Scientist: The target is an HTH-like domain-containing protein from Alphaproteobacteria: MTTDQLAQILKGRYANAGRGLTVTSVHLFGIEFAEALKGHPLKEICAHANVPVSYHTEIHKGMKLSPFVTLKP

The starting design is a 94-residue minibinder: SSEKEKELRELGRELREKIEKVLELLPDDVLNYLEAAAHNAEDLENSPIDEDAIEFFKDEDSIKEFEEAVSSVPKEDREELLSLHKKIVKVAKQ

Structure prediction before any mutation:
């Protein structure tokens, strides 16, 4: 996947997050797309997604969790 | 270093406690950057420190983001939060 494709996915997930779930949506994005995110510039993904740039760490936390969890349908 | 970790732990505790007190005063309909900052500040209190917590604060963009997040906080609390945050950023960059 391209950096732009990943950013557009994050943008939609973040924008559609329920109240109180914005950071949660970033963690879930990192979990779901952990493999695709490897090697991509996470700060640029945040910037293009209109997510706080410092949340690149929240994406990375999701990527670290990915091997140990399964997301609910 | 051990001294860096000690400084981050103390500053993280102070920031987390101040944010938690301020969050009790904010409207329920705002989950915001301050909750993320409080959780990362809590992570600075742990040993070993999660590098993502250090990176969260290390970023120059975090200064502007934190300023925006506290903009609706009363002046005295806002100034304390900004001061603590800047100290954490400075130490995290060492």
């Amino acid at each position: 996947m391209t950096t732009d494709q990943l950013a557009q996915i994050l943008k939609g997930r973040y924008a559609n997050a329920g109240r109180g779930l914005t950071v949660t949506s970033v963690h879930l994005f990192g979990i779901e797309f952990a493999e695709a995110l490897k090697g991509h510039p996470l700060k640029e993904i945040c910037a293009h997604a209109n997510v706080p740039v410092s949340y690149h760490t929240e994406i990375h936390k999701g990527m670290k969790l990915s091997p140990f969890v399964t997301l609910k349908p | 270093s051990s001294e860096k970790e000690k400084e981050l732990r103390e500053l993280g505790r102070e920031l987390r406690e101040k944010i938690e007190k301020v969050l009790e005063l904010l409207p329920d309909d705002v989950l915001n950057y301050l909750e993320a900052a409080a959780h990362n500040a809590e992570d600075l209190e742990n040993s070993p420190i999660d590098e993502d917590a250090i990176e969260f604060f290390k970023d120059e963009d975090s200064i502007k983001e934190f300023e925006e997040a506290v903009s609706s906080v009363p002046k005295e609390d806002r100034e304390e939060l900004l001061s603590l945050h800047k100290k954490i950023v400075k130490v995290a960059k060492q």

Where do they meet?

Colleague: Mainly along target residues P52 to K64, a largely helical stretch, with K43 and the loop around R19 and G20 also involved. Every structure and binding effect we discuss is computed, not measured.

Scientist: What does E to Y at position 55, in binder helix 3, do?

Colleague: It is predicted to be damaging. Tyrosine rests against target H56 and T57, which glutamate only grazes, but binder D50 loses its salt bridge to target K64 and binder D52 loses some packing. Those losses may outweigh the gains.

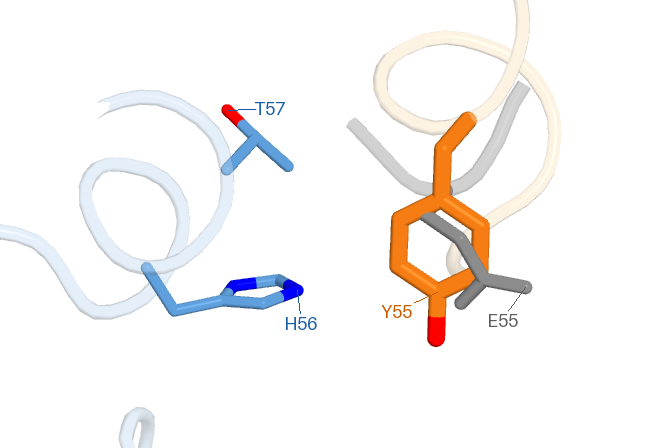
E to Y at position 55, with the old side chain gray, the new one orange, and target H56 and T57 blue. Throughout, dashed lines are the polar contacts of just the one model drawn; the text follows the consensus of the predictions, so the two can differ.

Scientist: And F to L at position 56, next door?

Colleague: The score is about level, so we keep the starting design. Leucine retains the ring's contacts with target S54 and T57 but not Y55. The binder shifts, and its H39 meets target V23 and E58, perhaps compensating.

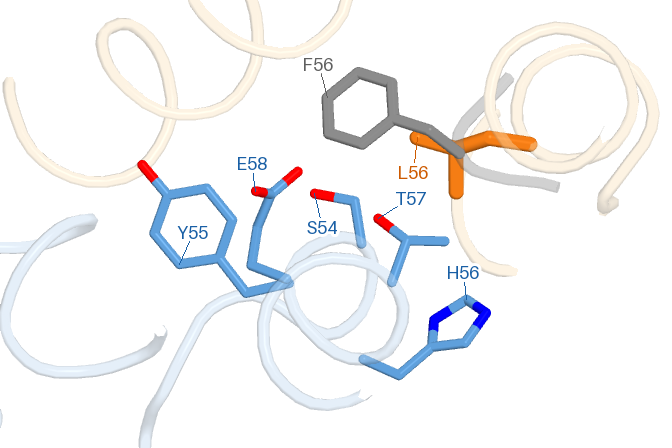
F to L at position 56, beside target S54 through E58.

Scientist: What about D to N at position 52, also in helix 3?

Colleague: That candidate is less likely to bind, by the model. Asparagine preserves the hydrogen bond to target H60 but, being neutral, forfeits the salt bridge to K64. The charge seems to matter.

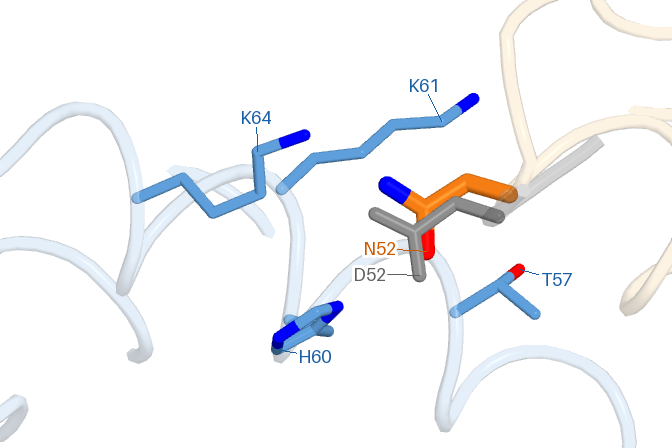
D to N at position 52, near target H60, K61 and K64.

Scientist: How does N to Y at position 40, in helix 2, fare?

Colleague: It is predicted to be tolerated, without earning a place. Asparagine hydrogen-bonds to target E58 and K61. Tyrosine bonds to T57 and E58 and lies against K61, so a polar connection survives.

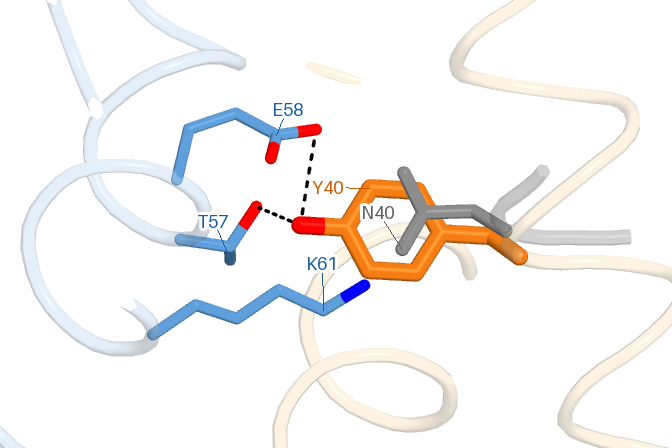
N to Y at position 40, with target T57, E58 and K61.

Scientist: And D to E at position 50, in a binder loop?

Colleague: This is superior by the score and becomes the running best. Glutamate keeps the salt bridge to target K64 and also touches K61, plausibly because it is one carbon longer. Elsewhere, binder D28 and D61 gain salt bridges to target R19 and K43, respectively.

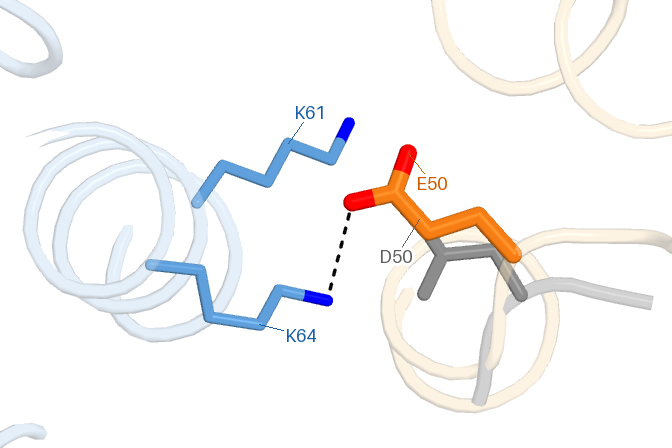
D to E at position 50, beside target K61 and K64.

Scientist: What follows from D to L at position 59, another loop residue?

Colleague: It is predicted to be severely damaging. Aspartate pairs with target K43, which a hydrocarbon side chain cannot do. That loss is a likely cause, but the model cannot place this candidate reliably, so its contacts are unknown.

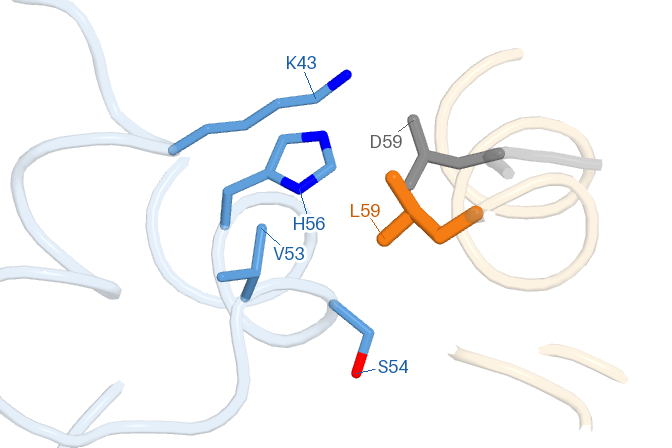
D to L at position 59, near target K43, V53, S54 and H56.

Scientist: What about D to P at position 28, in helix 2?

Colleague: By the model, binding is about as likely as before, and aspartate stays. Proline gives up the salt bridge to target R19 and finds no lasting partner, suggesting that this bridge is dispensable.

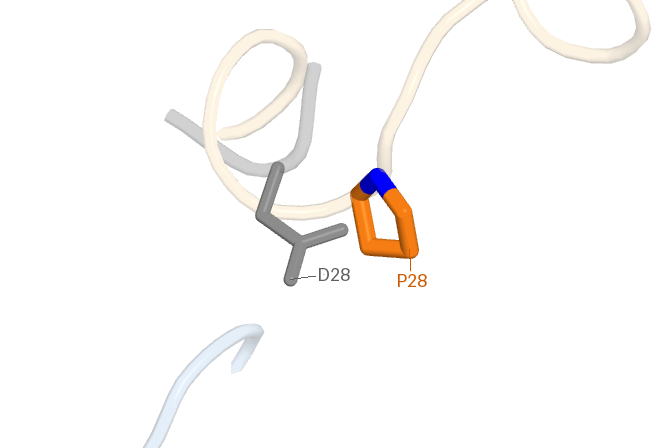
D to P at position 28, with the old binder overlaid on the new pose and no target residue near enough to draw.

Scientist: And D to N at position 43, further along that helix?

Colleague: The candidate is inferior by the score. Aspartate's salt bridge to target K61 dwindles to a glancing contact. A short, neutral amide apparently engages that lysine poorly.

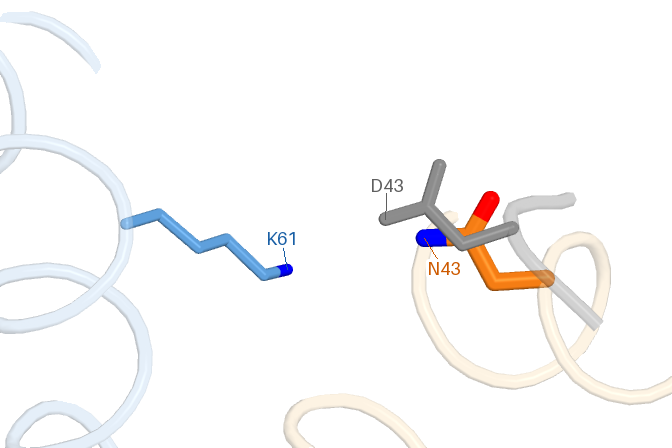
D to N at position 43, beside target K61.

Scientist: What does E to A at position 65, in helix 4, do?

Colleague: It makes binding far less likely, by the model, and no dependable complex emerges. Glutamate nestles against target P52 and V53 and hydrogen-bonds to the backbone of V53 and S54, plus the S54 side chain. Alanine's methyl group can form none of those bonds.

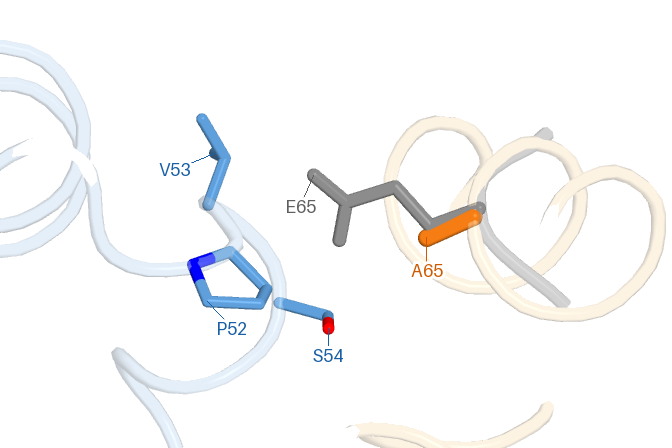
E to A at position 65, with target P52, V53 and S54.

Scientist: And E to K at position 65?

Colleague: It is far inferior by the score, again with no trustworthy placement. Lysine has length, but its amine donates hydrogen bonds. Both results suggest that this stretch of target backbone needs an acceptor.

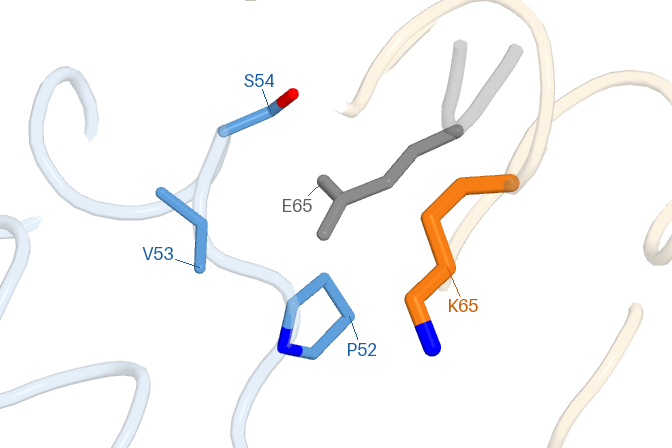
E to K at position 65, with target P52, V53 and S54.

Scientist: How about N to F at position 40?

Colleague: The substitution is predicted to be highly damaging, leaving the binding arrangement uncertain. Asparagine and tyrosine both hydrogen-bond to target E58, whereas phenylalanine lacks tyrosine's hydroxyl. The missing polar group is therefore a likelier cause than ring size.

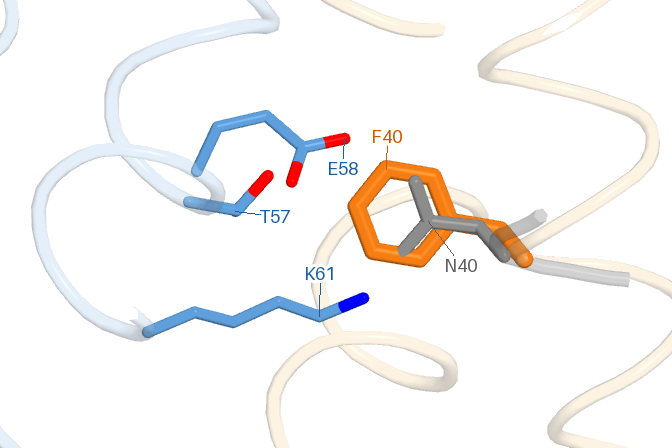
N to F at position 40, near target T57, E58 and K61.

Scientist: What about L to F at position 31, in helix 2?

Colleague: It is predicted to be strongly advantageous, and joins E50 in the running best. Leucine has no consistent target contact in the preceding design, while the larger ring settles against target R19 and G20. Binder L26 and N32 also gain hydrogen bonds to that loop. Glycine leaves its backbone accessible, which may suit a flat ring.

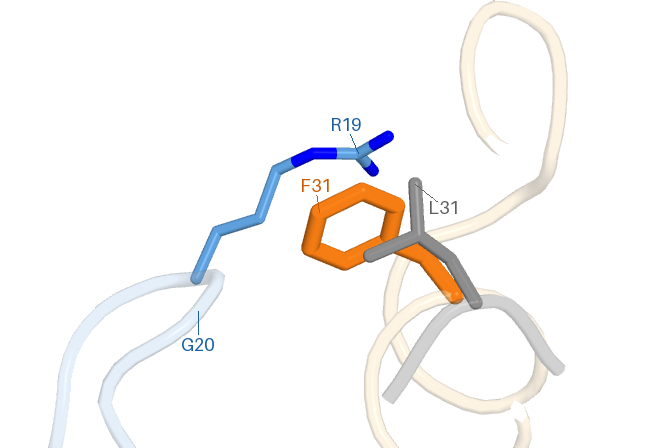
L to F at position 31, beside target R19 and G20.

Scientist: And Y to L at position 33, on the same helix?

Colleague: This candidate is more likely to bind, by the model, and becomes the running best. Tyrosine touches target P52, S54 and Y55 and hydrogen-bonds to S54, while leucine keeps only P52. Those losses do not explain the gain. It may come from neighbors, as binder N32 now bonds to target Y14 and binder E35 meets target G20.

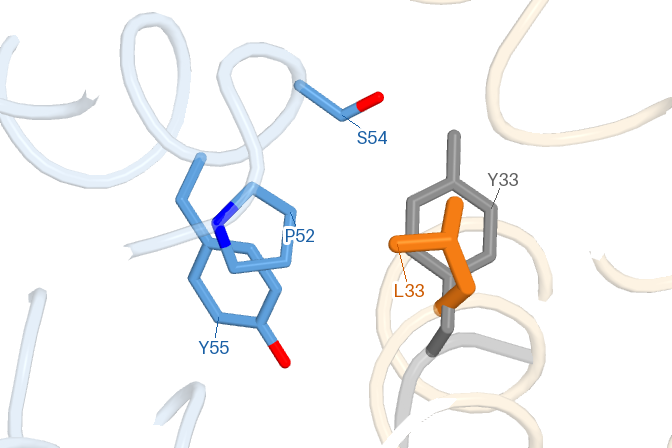
Y to L at position 33, with target P52, S54 and Y55.

Scientist: What of A to L at position 36, one turn along?

Colleague: It is predicted to be tolerated but brings no advantage, so alanine remains. Alanine touches target Y55, and leucine adds V23, S54 and E58. There appears to be room, though filling it does not improve the score.

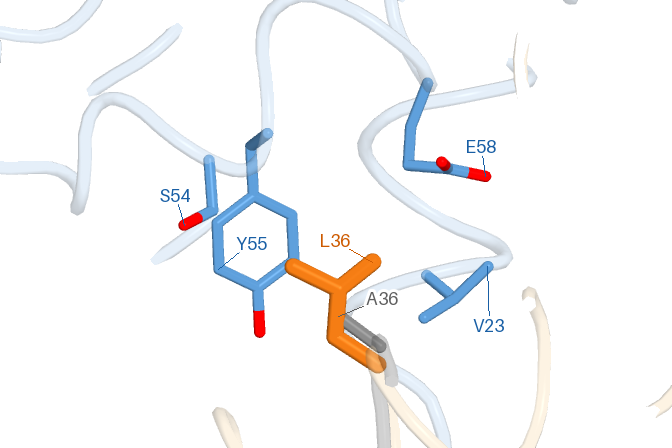
A to L at position 36, among target V23, S54, Y55 and E58.

Scientist: And A to S at position 53, in helix 3?

Colleague: The score hardly moves, and the running best stands. Serine's hydroxyl bonds to target K61, which alanine only brushes. That lysine already has several partners, so another may add little.

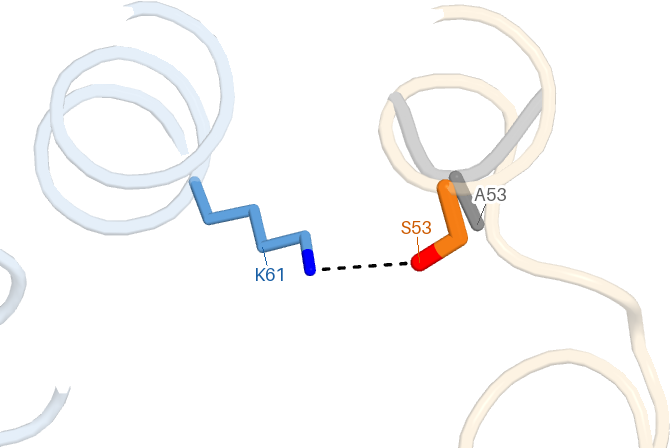
A to S at position 53, near target K61.

Scientist: How does D to Q at position 43 compare?

Colleague: It is about equal by the score and is not adopted. A hydrogen bond replaces the salt bridge to target K61, and binder H39 gains bonds to target E58 and K61. Glutamine's extra reach may let it manage where asparagine falls short, although those two candidates also differ elsewhere.

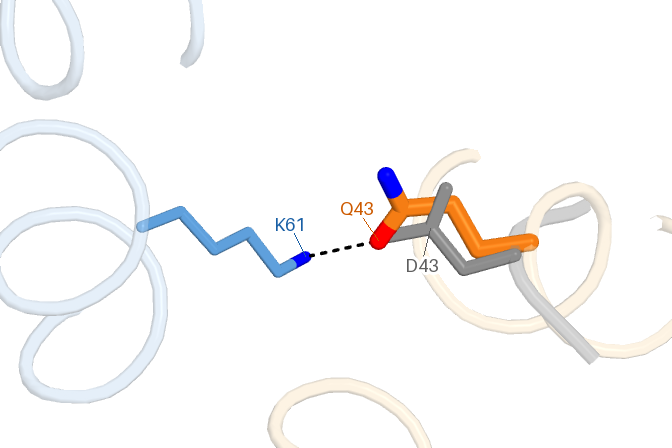
D to Q at position 43, beside target K61.

Scientist: And D to E at position 43?

Colleague: That is predicted to be tolerated, with no gain, so aspartate stays. Glutamate maintains the salt bridge to target K61 and adds packing against it. Either a negative charge or a long enough polar side chain seems sufficient here.

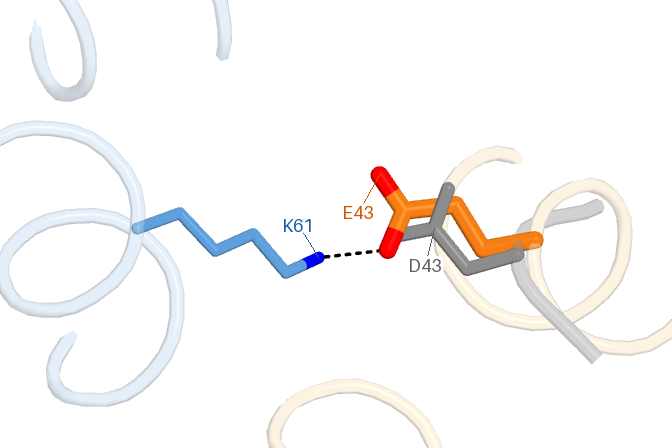
D to E at position 43, with target K61.

Scientist: Which design is best overall?

Colleague: The one combining D to E at position 50, L to F at position 31 and Y to L at position 33. By the model, it is far more likely to bind than the starting design: SSEKEKELRELGRELREKIEKVLELLPDDVFNLLEAAAHNAEDLENSPIEEDAIEFFKDEDSIKEFEEAVSSVPKEDREELLSLHKKIVKVAKQ

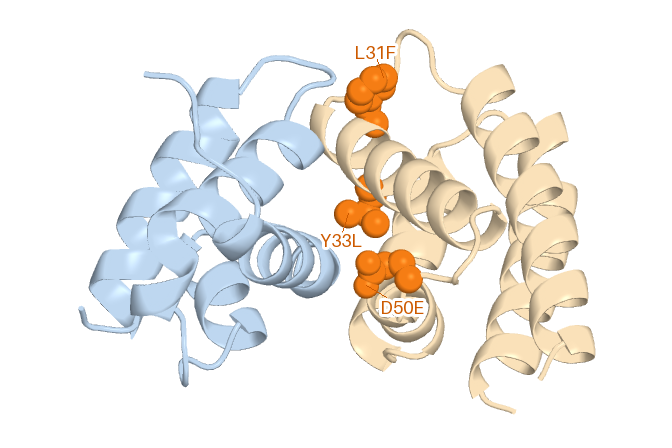
The whole final complex, with the target pale blue, the binder pale orange, and side chains that differ from the start as orange spheres.

Scientist: So what does this target want from a binder?

Colleague: The predictions favor an aromatic ring at binder position 31 against target R19 and G20, and leucine over tyrosine at 33, beside target P52. They favor acids facing the target's lysines: binder E50 and D52 for K64, and binder D59 for K43. Binder position 43 accepts either acid or glutamine opposite target K61. Hydrogen bonding appears essential at binder position 65, where glutamate meets the target backbone, and at 40, where asparagine or tyrosine engages target E58.

The predictions argue against alanine or lysine at binder position 65, leucine at 59, phenylalanine at 40, asparagine at 43 or 52, and tyrosine at 55. Extra contacts at 36 or 53 bring no computed benefit, so preserving the polar anchors appears to matter more than simply touching more of the target.